The starting design was a 123-residue nanobody, modelled against a bacterial DNA-binding transcriptional regulator of the ArsR family.

Target sequence: MRRDVFQAIADPTRREIIDLLANNPLNLNAIADNFSISRPAISKQIKILTQCGLVTISRQGREHYCTANLQKFGEVSAWIEKYKVFWNLKLDALGDFLEKEAEINKNFTNKT

Starting nanobody: EVQLLESGGGEVQPGGSLRLSCAASGFTFEDYNMSWYRQAPGKQREWVSTIGVTGRPWYAESVKGRFTISRDNAKNTLYLQMSSLRAEDTAVYYCATAVYESEGGEYTQEFYWGQGTLVTVKP

This is the structural model for those sequences.
Amino acid sequence: MRRDVFQAIADPTRREIIDLLANNPLNLNAIADNFSISRPAISKQIKILTQCGLVTISRQGREHYCTANLQKFGEVSAWIEKYKVFWNLKLDALGDFLEKEAEINKNFTNKT
Amino acid sequence: EVQLLESGGGEVQPGGSLRLSCAASGFTFEDYNMSWYRQAPGKQREWVSTIGVTGRPWYAESVKGRFTISRDNAKNTLYLQMSSLRAEDTAVYYCATAVYESEGGEYTQEFYWGQGTLVTVKP
Repeated sequence: MRRDVFQAIADPTRREIIDLLANNPLNLNAIADNFSISRPAISKQIKILTQCGLVTISRQGREHYCTANLQKFGEVSAWIEKYKVFWNLKLDALGDFLEKEAEINKNFTNKT
Repeated sequence: EVQLLESGGGEVQPGGSLRLSCAASGFTFEDYNMSWYRQAPGKQREWVSTIGVTGRPWYAESVKGRFTISRDNAKNTLYLQMSSLRAEDTAVYYCATAVYESEGGEYTQEFYWGQGTLVTVKP
């Protein structure tokens, strides 16, 4: 069963778990050591992240490692990109304006 | 190619201190969380500490309050300041990260480890 990635990352604790696991697979105990909520509560948060594919669990011997699948954020990035086109266009125009302001100021300085 | 080179290990008395360094290359260091792991003789490799891209640290319970992780993005260097060292801290310490690589529009995550640096806390 899969969950919606946006719903899964709405919770601050789940975002912090992803931040900890970024570039760094860990078992459940190591994750739980860094949070004030109980191990069963952390395990529930991991299950939610697994159901949406943001975390994968692999077995190595008796230990289960949680790995962040950051490629799954492609859905979030694509959604944000639709709206960032508007903001990127405004930022590009501001950048062009500031570069032109800097060139104009240099020209006035050189004339003195 | 990703390269991680640990240094700063050595022999120390109980209660002593050491500072480990890890020189990183082959990736944009500042964009990655960086971690320390250790492996004692006859034991499995275990997580010690992680530092995020913003400088936020995380620690294994066994080292909280004794170890401090830090990074210098200008030097592409990861550090581990170890204090109040104990015999159970004797291990080879590894610098580690998972680096994302893209081929054909797909991303894979490859996990990299250094060669390690030995820390021995004398009895």

Numbering runs sequentially along each chain, not by an antibody scheme, and residues are the nanobody's unless marked as the target's. Every statement about binding here rests on computed assessments of predicted structures, with nothing measured.

The nanobody sat over the target's A22–L26 loop. N33 and A98 hydrogen-bonded to target N23, and S35, Y37 and T50 to target N24. CDR2 reached the flanking helices, where R56 paired with target E16 and W58 lay against target D19, L20 and N34. CDR3 extended to target L70 and Q71. This design was the first baseline, meaning the best design so far, from which each mutant was made.

The first mutant combined N33R in CDR1 with F111V in CDR3. N33 had hydrogen-bonded to the backbone of target D19 and A22, and F111 had rested on target P25. The mutant was predicted to bind far worse and could not be placed reliably. Arginine may have been too long for a site so near the target backbone, though the smaller valine could also have contributed.

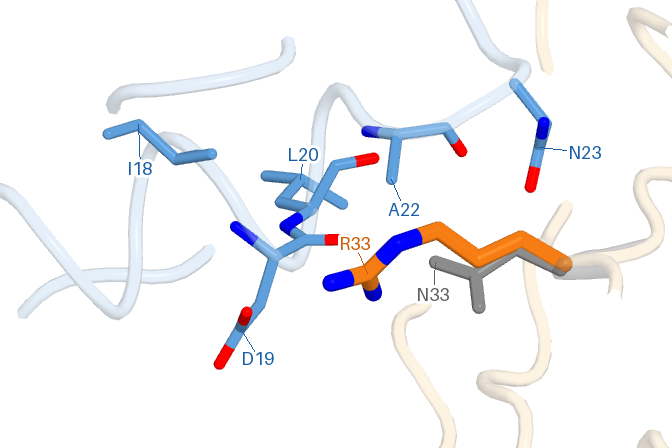
N33R is overlaid on the earlier pose near target D19, A22 and N23, with the old side chain gray, the new one orange and target residues blue. In every panel, a dashed line is a polar contact in that particular model; the text goes by what most predictions agree on, which may be fewer bonds.

W58V and A98D came next. W58 had covered target D19, L20 and N34, while A98 in CDR3 had lain against target N23, bonded backbone to backbone. Predicted binding was far worse, with no dependable pose. Losing a broad aromatic surface and forcing a charge into a close backbone contact were both plausible causes.

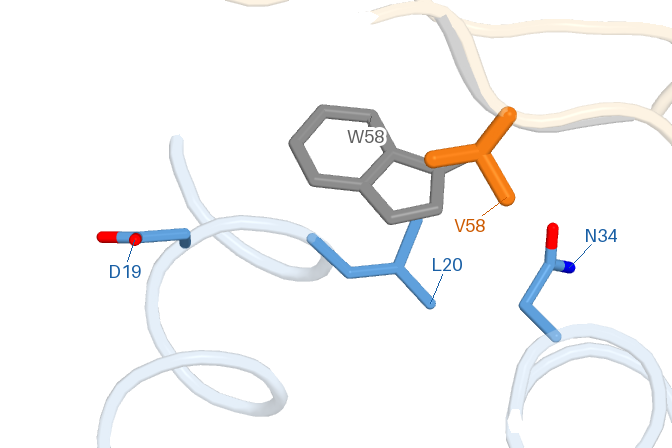
W58V is superimposed on the earlier pose beside target D19, L20 and N34.

Another mutant carried G52N and V53P in CDR2 and Y107T in CDR3. Neither G52 nor V53 had made a steady contact, and Y107 had leaned on target Q71. This design was predicted to bind better and became the baseline. N52 hydrogen-bonded to target D19, the T107 backbone bonded to target Q71, and W58 gained a hydrogen bond to target E16. P53 made no steady contact but might have stiffened its loop. The added polar contacts probably helped, although no single mutation could be credited.

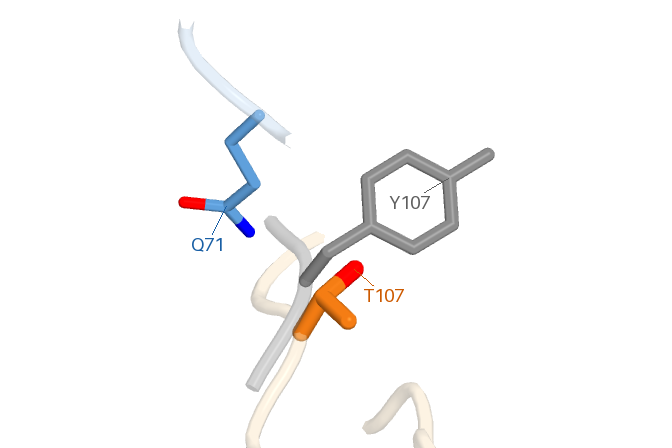
Y107T is shown next to target Q71.

S35R was then paired with A98G. S35 in CDR1 had hydrogen-bonded to target N24, and A98 had sat against target N23. The pair was predicted to bind far worse, and its placement was uncertain. Arginine likely crowded a serine-sized space, while glycine may have loosened the backbone that held target N23.

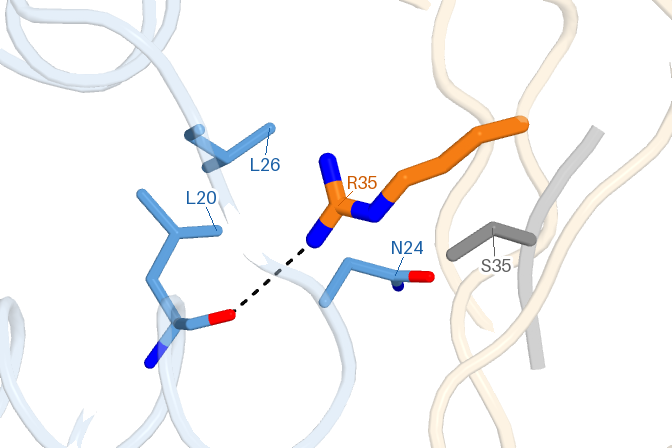
S35R appears with target L20, N24 and L26.

R56K and W58F changed two CDR2 residues. R56 had formed a salt bridge with target E16, and W58 had bonded to that glutamate while covering target D19, L20 and N34. The prediction was for far worse binding, without a trustworthy pose. Phenylalanine is smaller than tryptophan and lacks its ring NH, and lysine offers fewer hydrogen-bonding geometries than arginine, so either could have weakened this patch.

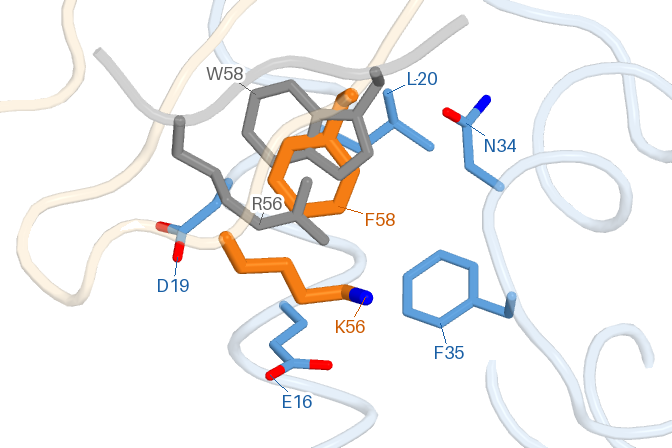
W58F and R56K are drawn among target E16, D19, L20, N34 and F35.

The next mutant brought together N52R, T107V and F111L. N52 had bonded to target D19, the T107 backbone had bonded to target Q71, and F111 had touched target P25. It was predicted to bind worse and was dropped. R52 formed salt bridges with target E16 and D19, and the E61 backbone gained a bond to target D33, but V107 only grazed target Q71 and L111 hardly reached target N23. The CDR3 losses may have outweighed the new ion pairs, or arginine may have fitted less well than asparagine.

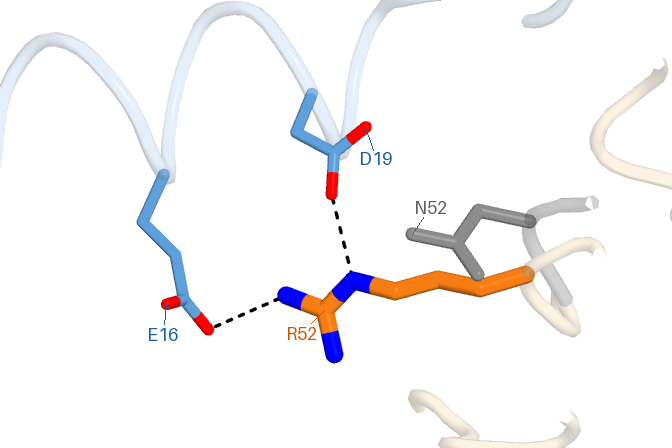
N52R is shown with target E16 and D19.

R56K returned alongside F111M, altering the salt bridge to target E16 and the contact with target P25. Binding was predicted to be better, and both mutations entered the baseline. K56 kept the salt bridge and also packed against target E16, while M111 brushed target N23, N24 and P25. Lysine's closer fit or methionine's flexibility could have helped. Since lysine was acceptable here, W58F became the likelier cause of the earlier loss.

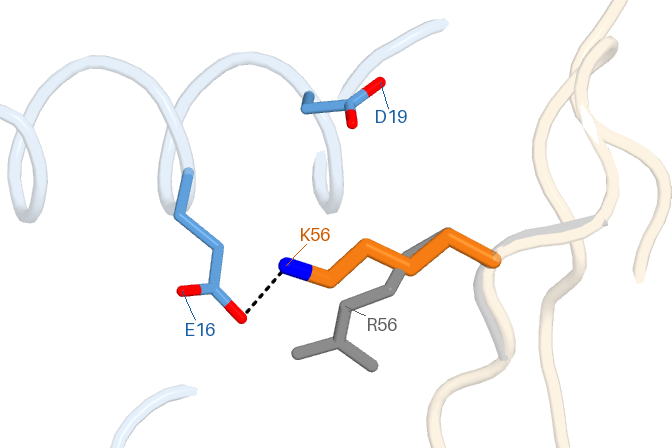
R56K is pictured beside target E16 and D19.

N33R was tried with T107S. N33 had held the backbone of target D19 and A22, and T107 by now met target Q71 through both backbone and side chain. This mutant was predicted to bind far worse and yielded no credible pose. Two such results with different partners pointed toward N33R, without isolating it.

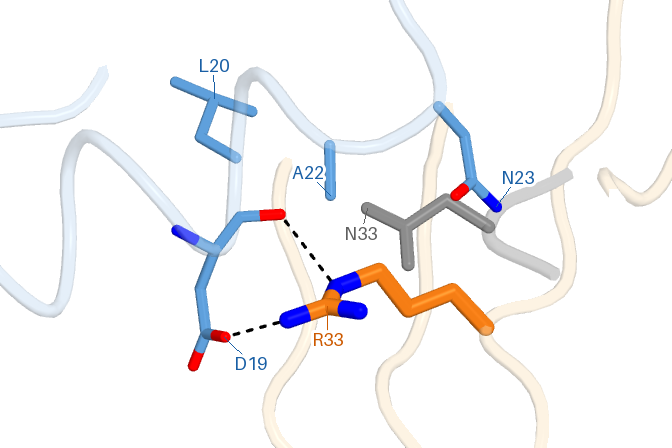
N33R is seen against target D19, L20, A22 and N23.

S35K, A98Q and Y100M followed. S35 had bonded to target N24 and A98 to target N23, while Y100 in CDR3 had rested on target N23 and L70. Far worse binding was predicted, and no contacts could be read with confidence. Longer side chains at positions 35 and 98 may have kept the target loop from seating, and the part played by Y100M was unclear.

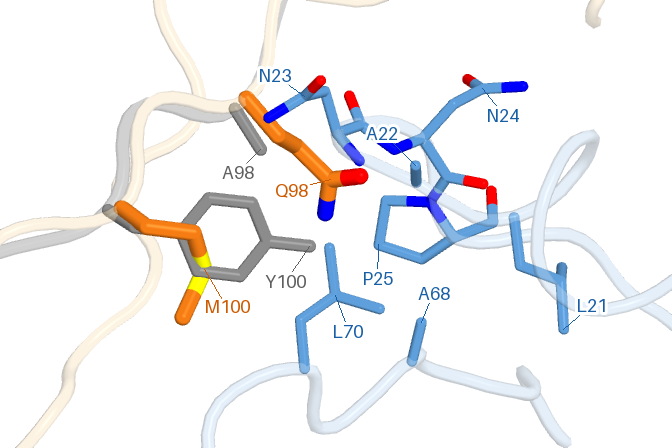
Y100M and A98Q are laid onto the earlier pose near target N23, P25, A68 and L70.

N33I was combined with T97N in CDR3. N33 had bonded to the backbone of target D19 and A22, whereas T97 had only skimmed target N23. The combination was predicted to bind far worse, with no settled placement. An isoleucine side chain cannot form hydrogen bonds, which offered the simplest explanation, though T97N could not be excluded.

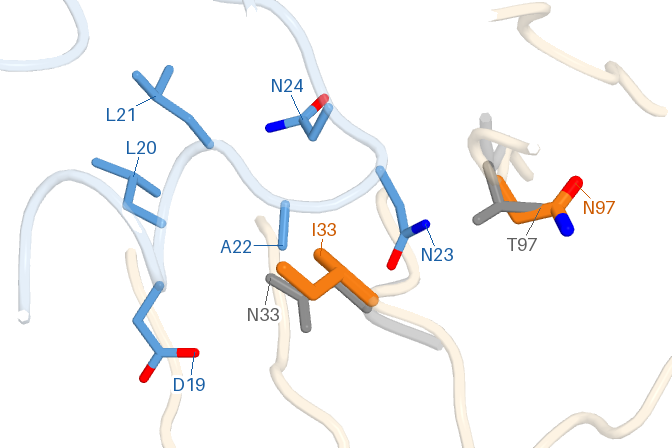
N33I and T97N are overlaid on the earlier pose along target D19 through N24.

T50V in CDR2 was then tested with Y100M. T50 had hydrogen-bonded to target N24, and Y100 had contacted target N23 and L70. Predicted to bind better, this mutant became the baseline. V50 packed against target N24, which lost its hydrogen bond with Y37 and gained one with W47. M100 lightly touched target A68 and N69, A98 gained contact with target P25, and Q109 reached target T67. K56 stopped packing against target E16, and the T107 backbone bond to target Q71 disappeared. The gain may have come from this general resettling, but the contacts did not single out a cause.

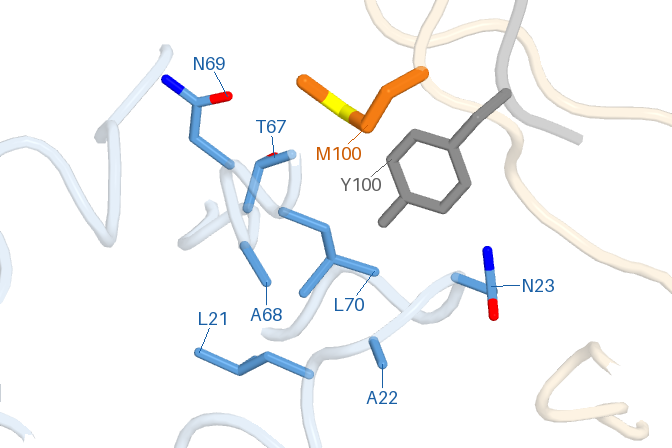
Y100M is shown with target L21–N23 and T67–L70.

N33L and S35N both altered CDR1, where N33 had bonded to the target backbone and S35 to target N24. Predicted binding became far worse, and the pose was unreliable. Leucine resembles asparagine in size but lacks its amide, suggesting that polarity mattered at position 33, although added bulk at position 35 could also have explained the result.

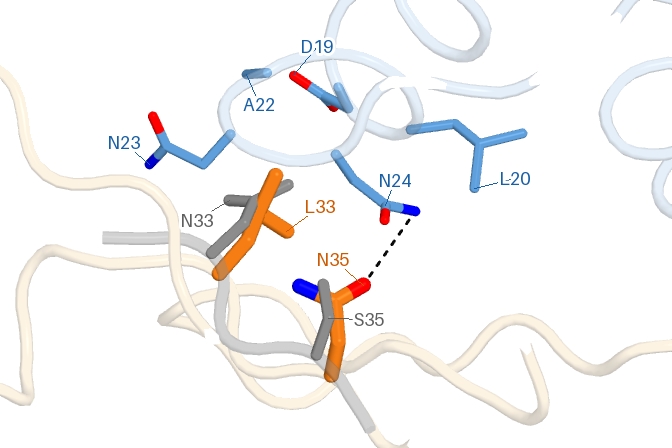
N33L and S35N appear beside target D19, A22, N23 and N24.

In another mutant, N33H accompanied W58I. N33 had engaged target D19, A22 and N23, and W58 had spanned target E16, D19, L20 and N34. It too was predicted to bind far worse, with no convincing pose. Histidine may not have matched asparagine's bonding geometry, and isoleucine offered neither tryptophan's flat face nor its NH.

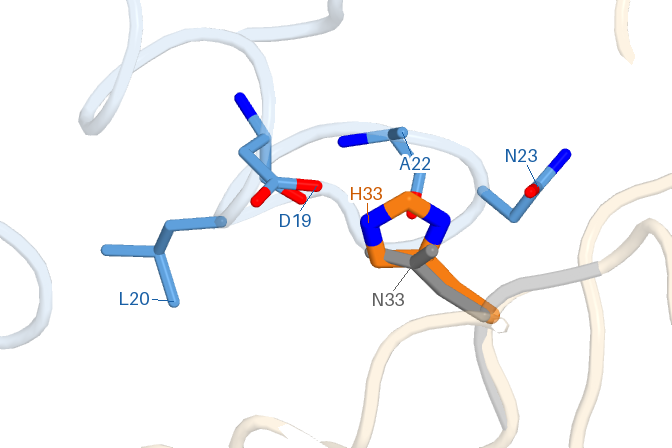
N33H is superimposed on the earlier pose by target D19, L20, A22 and N23.

A98E and M100T changed CDR3. A98 had nestled against target N23 and P25, while M100 had made glancing contact with target A68 and N69. The outcome was far worse predicted binding and an unresolved placement. Glutamate was the stronger suspect, since it put bulk and charge where a methyl group had fitted.

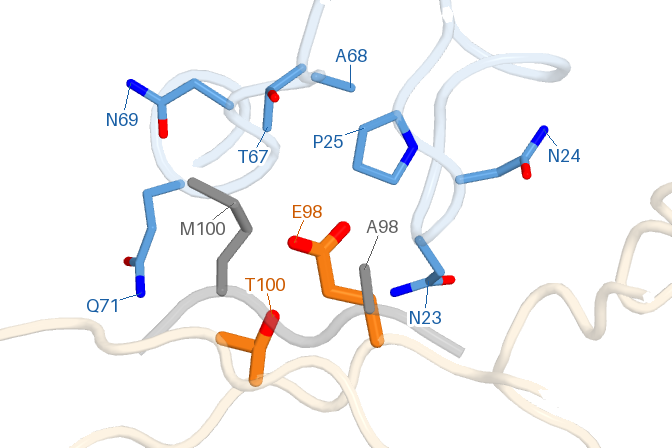
A98E and M100T are placed on the earlier pose with target N23–P25, T67–N69 and Q71.

The reversion V50T was made with Q109L in CDR3. V50 had lain against target N24, and Q109 against target T67. This mutant was predicted to bind far worse and could not be positioned with confidence. Earlier baselines had accommodated T50, so leucine may have suited the polar target T67 poorly. However, those baselines had also carried Y100, and threonine might have been less acceptable alongside M100.

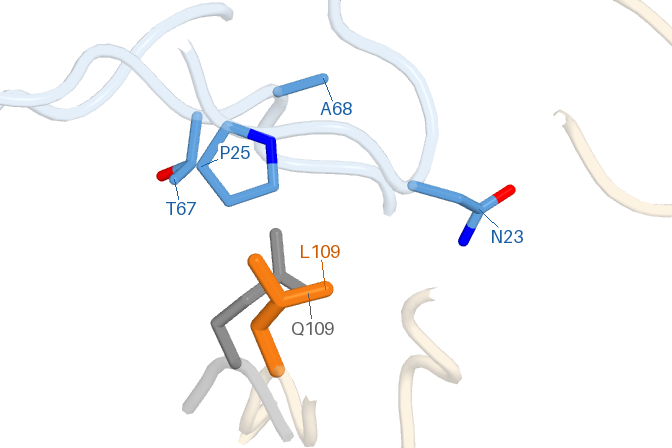
Q109L is drawn with target N23, P25, T67 and A68.

Y32H in CDR1 was paired with Y59L in CDR2. Y32 had rested on target N23, and the Y59 backbone had bonded to target N34. The mutant was predicted to bind worse, so the baseline stood. H32 and L59 preserved both contacts, but W47 lost its hydrogen bond to target N24. The contacts at the mutated sites did not explain the decline, and the tyrosines may have supported the interface indirectly.

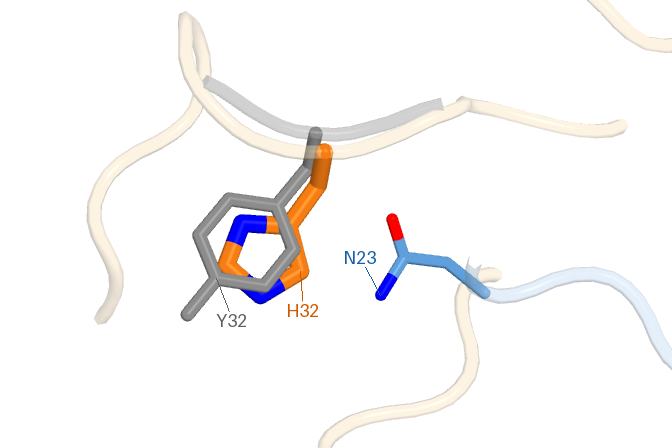
Y32H is shown beside target N23.

The best design overall carried T50V, G52N, V53P, R56K, Y100M, Y107T and F111M. It was predicted to bind far better than the start, with moderate confidence in its modelled interface.

Final nanobody: EVQLLESGGGEVQPGGSLRLSCAASGFTFEDYNMSWYRQAPGKQREWVSVINPTGKPWYAESVKGRFTISRDNAKNTLYLQMSSLRAEDTAVYYCATAVMESEGGETTQEMYWGQGTLVTVKP

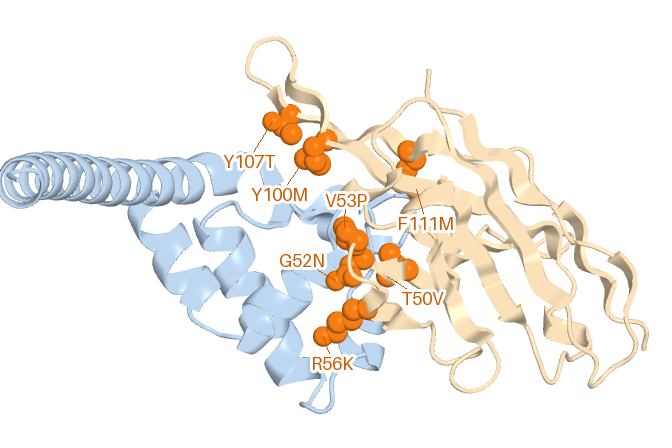
The whole final complex is shown with the target pale blue, the nanobody pale orange and the side chains that differ from the start as orange spheres.

The predictions favored a binder that held the target's A22–P25 stretch closely, with asparagine at 33 to bond to the target backbone, a small serine at 35 for target N24, and alanine at 98 against target N23 and P25. W47 and V50 completed the site around target N24. Along the helices, they favored tryptophan at 58 for broad packing and a hydrogen bond, a positive residue at 56 for target E16, and asparagine at 52 for target D19. CDR3 positions 100, 107 and 111 did not require aromatic rings, whereas Y32, Y59 and Q109 seemed safer kept. The changes to avoid were replacing N33, enlarging S35, moving away from alanine at 98 and shrinking W58. Every mutant with one of these was predicted to bind far worse, although each also carried other mutations.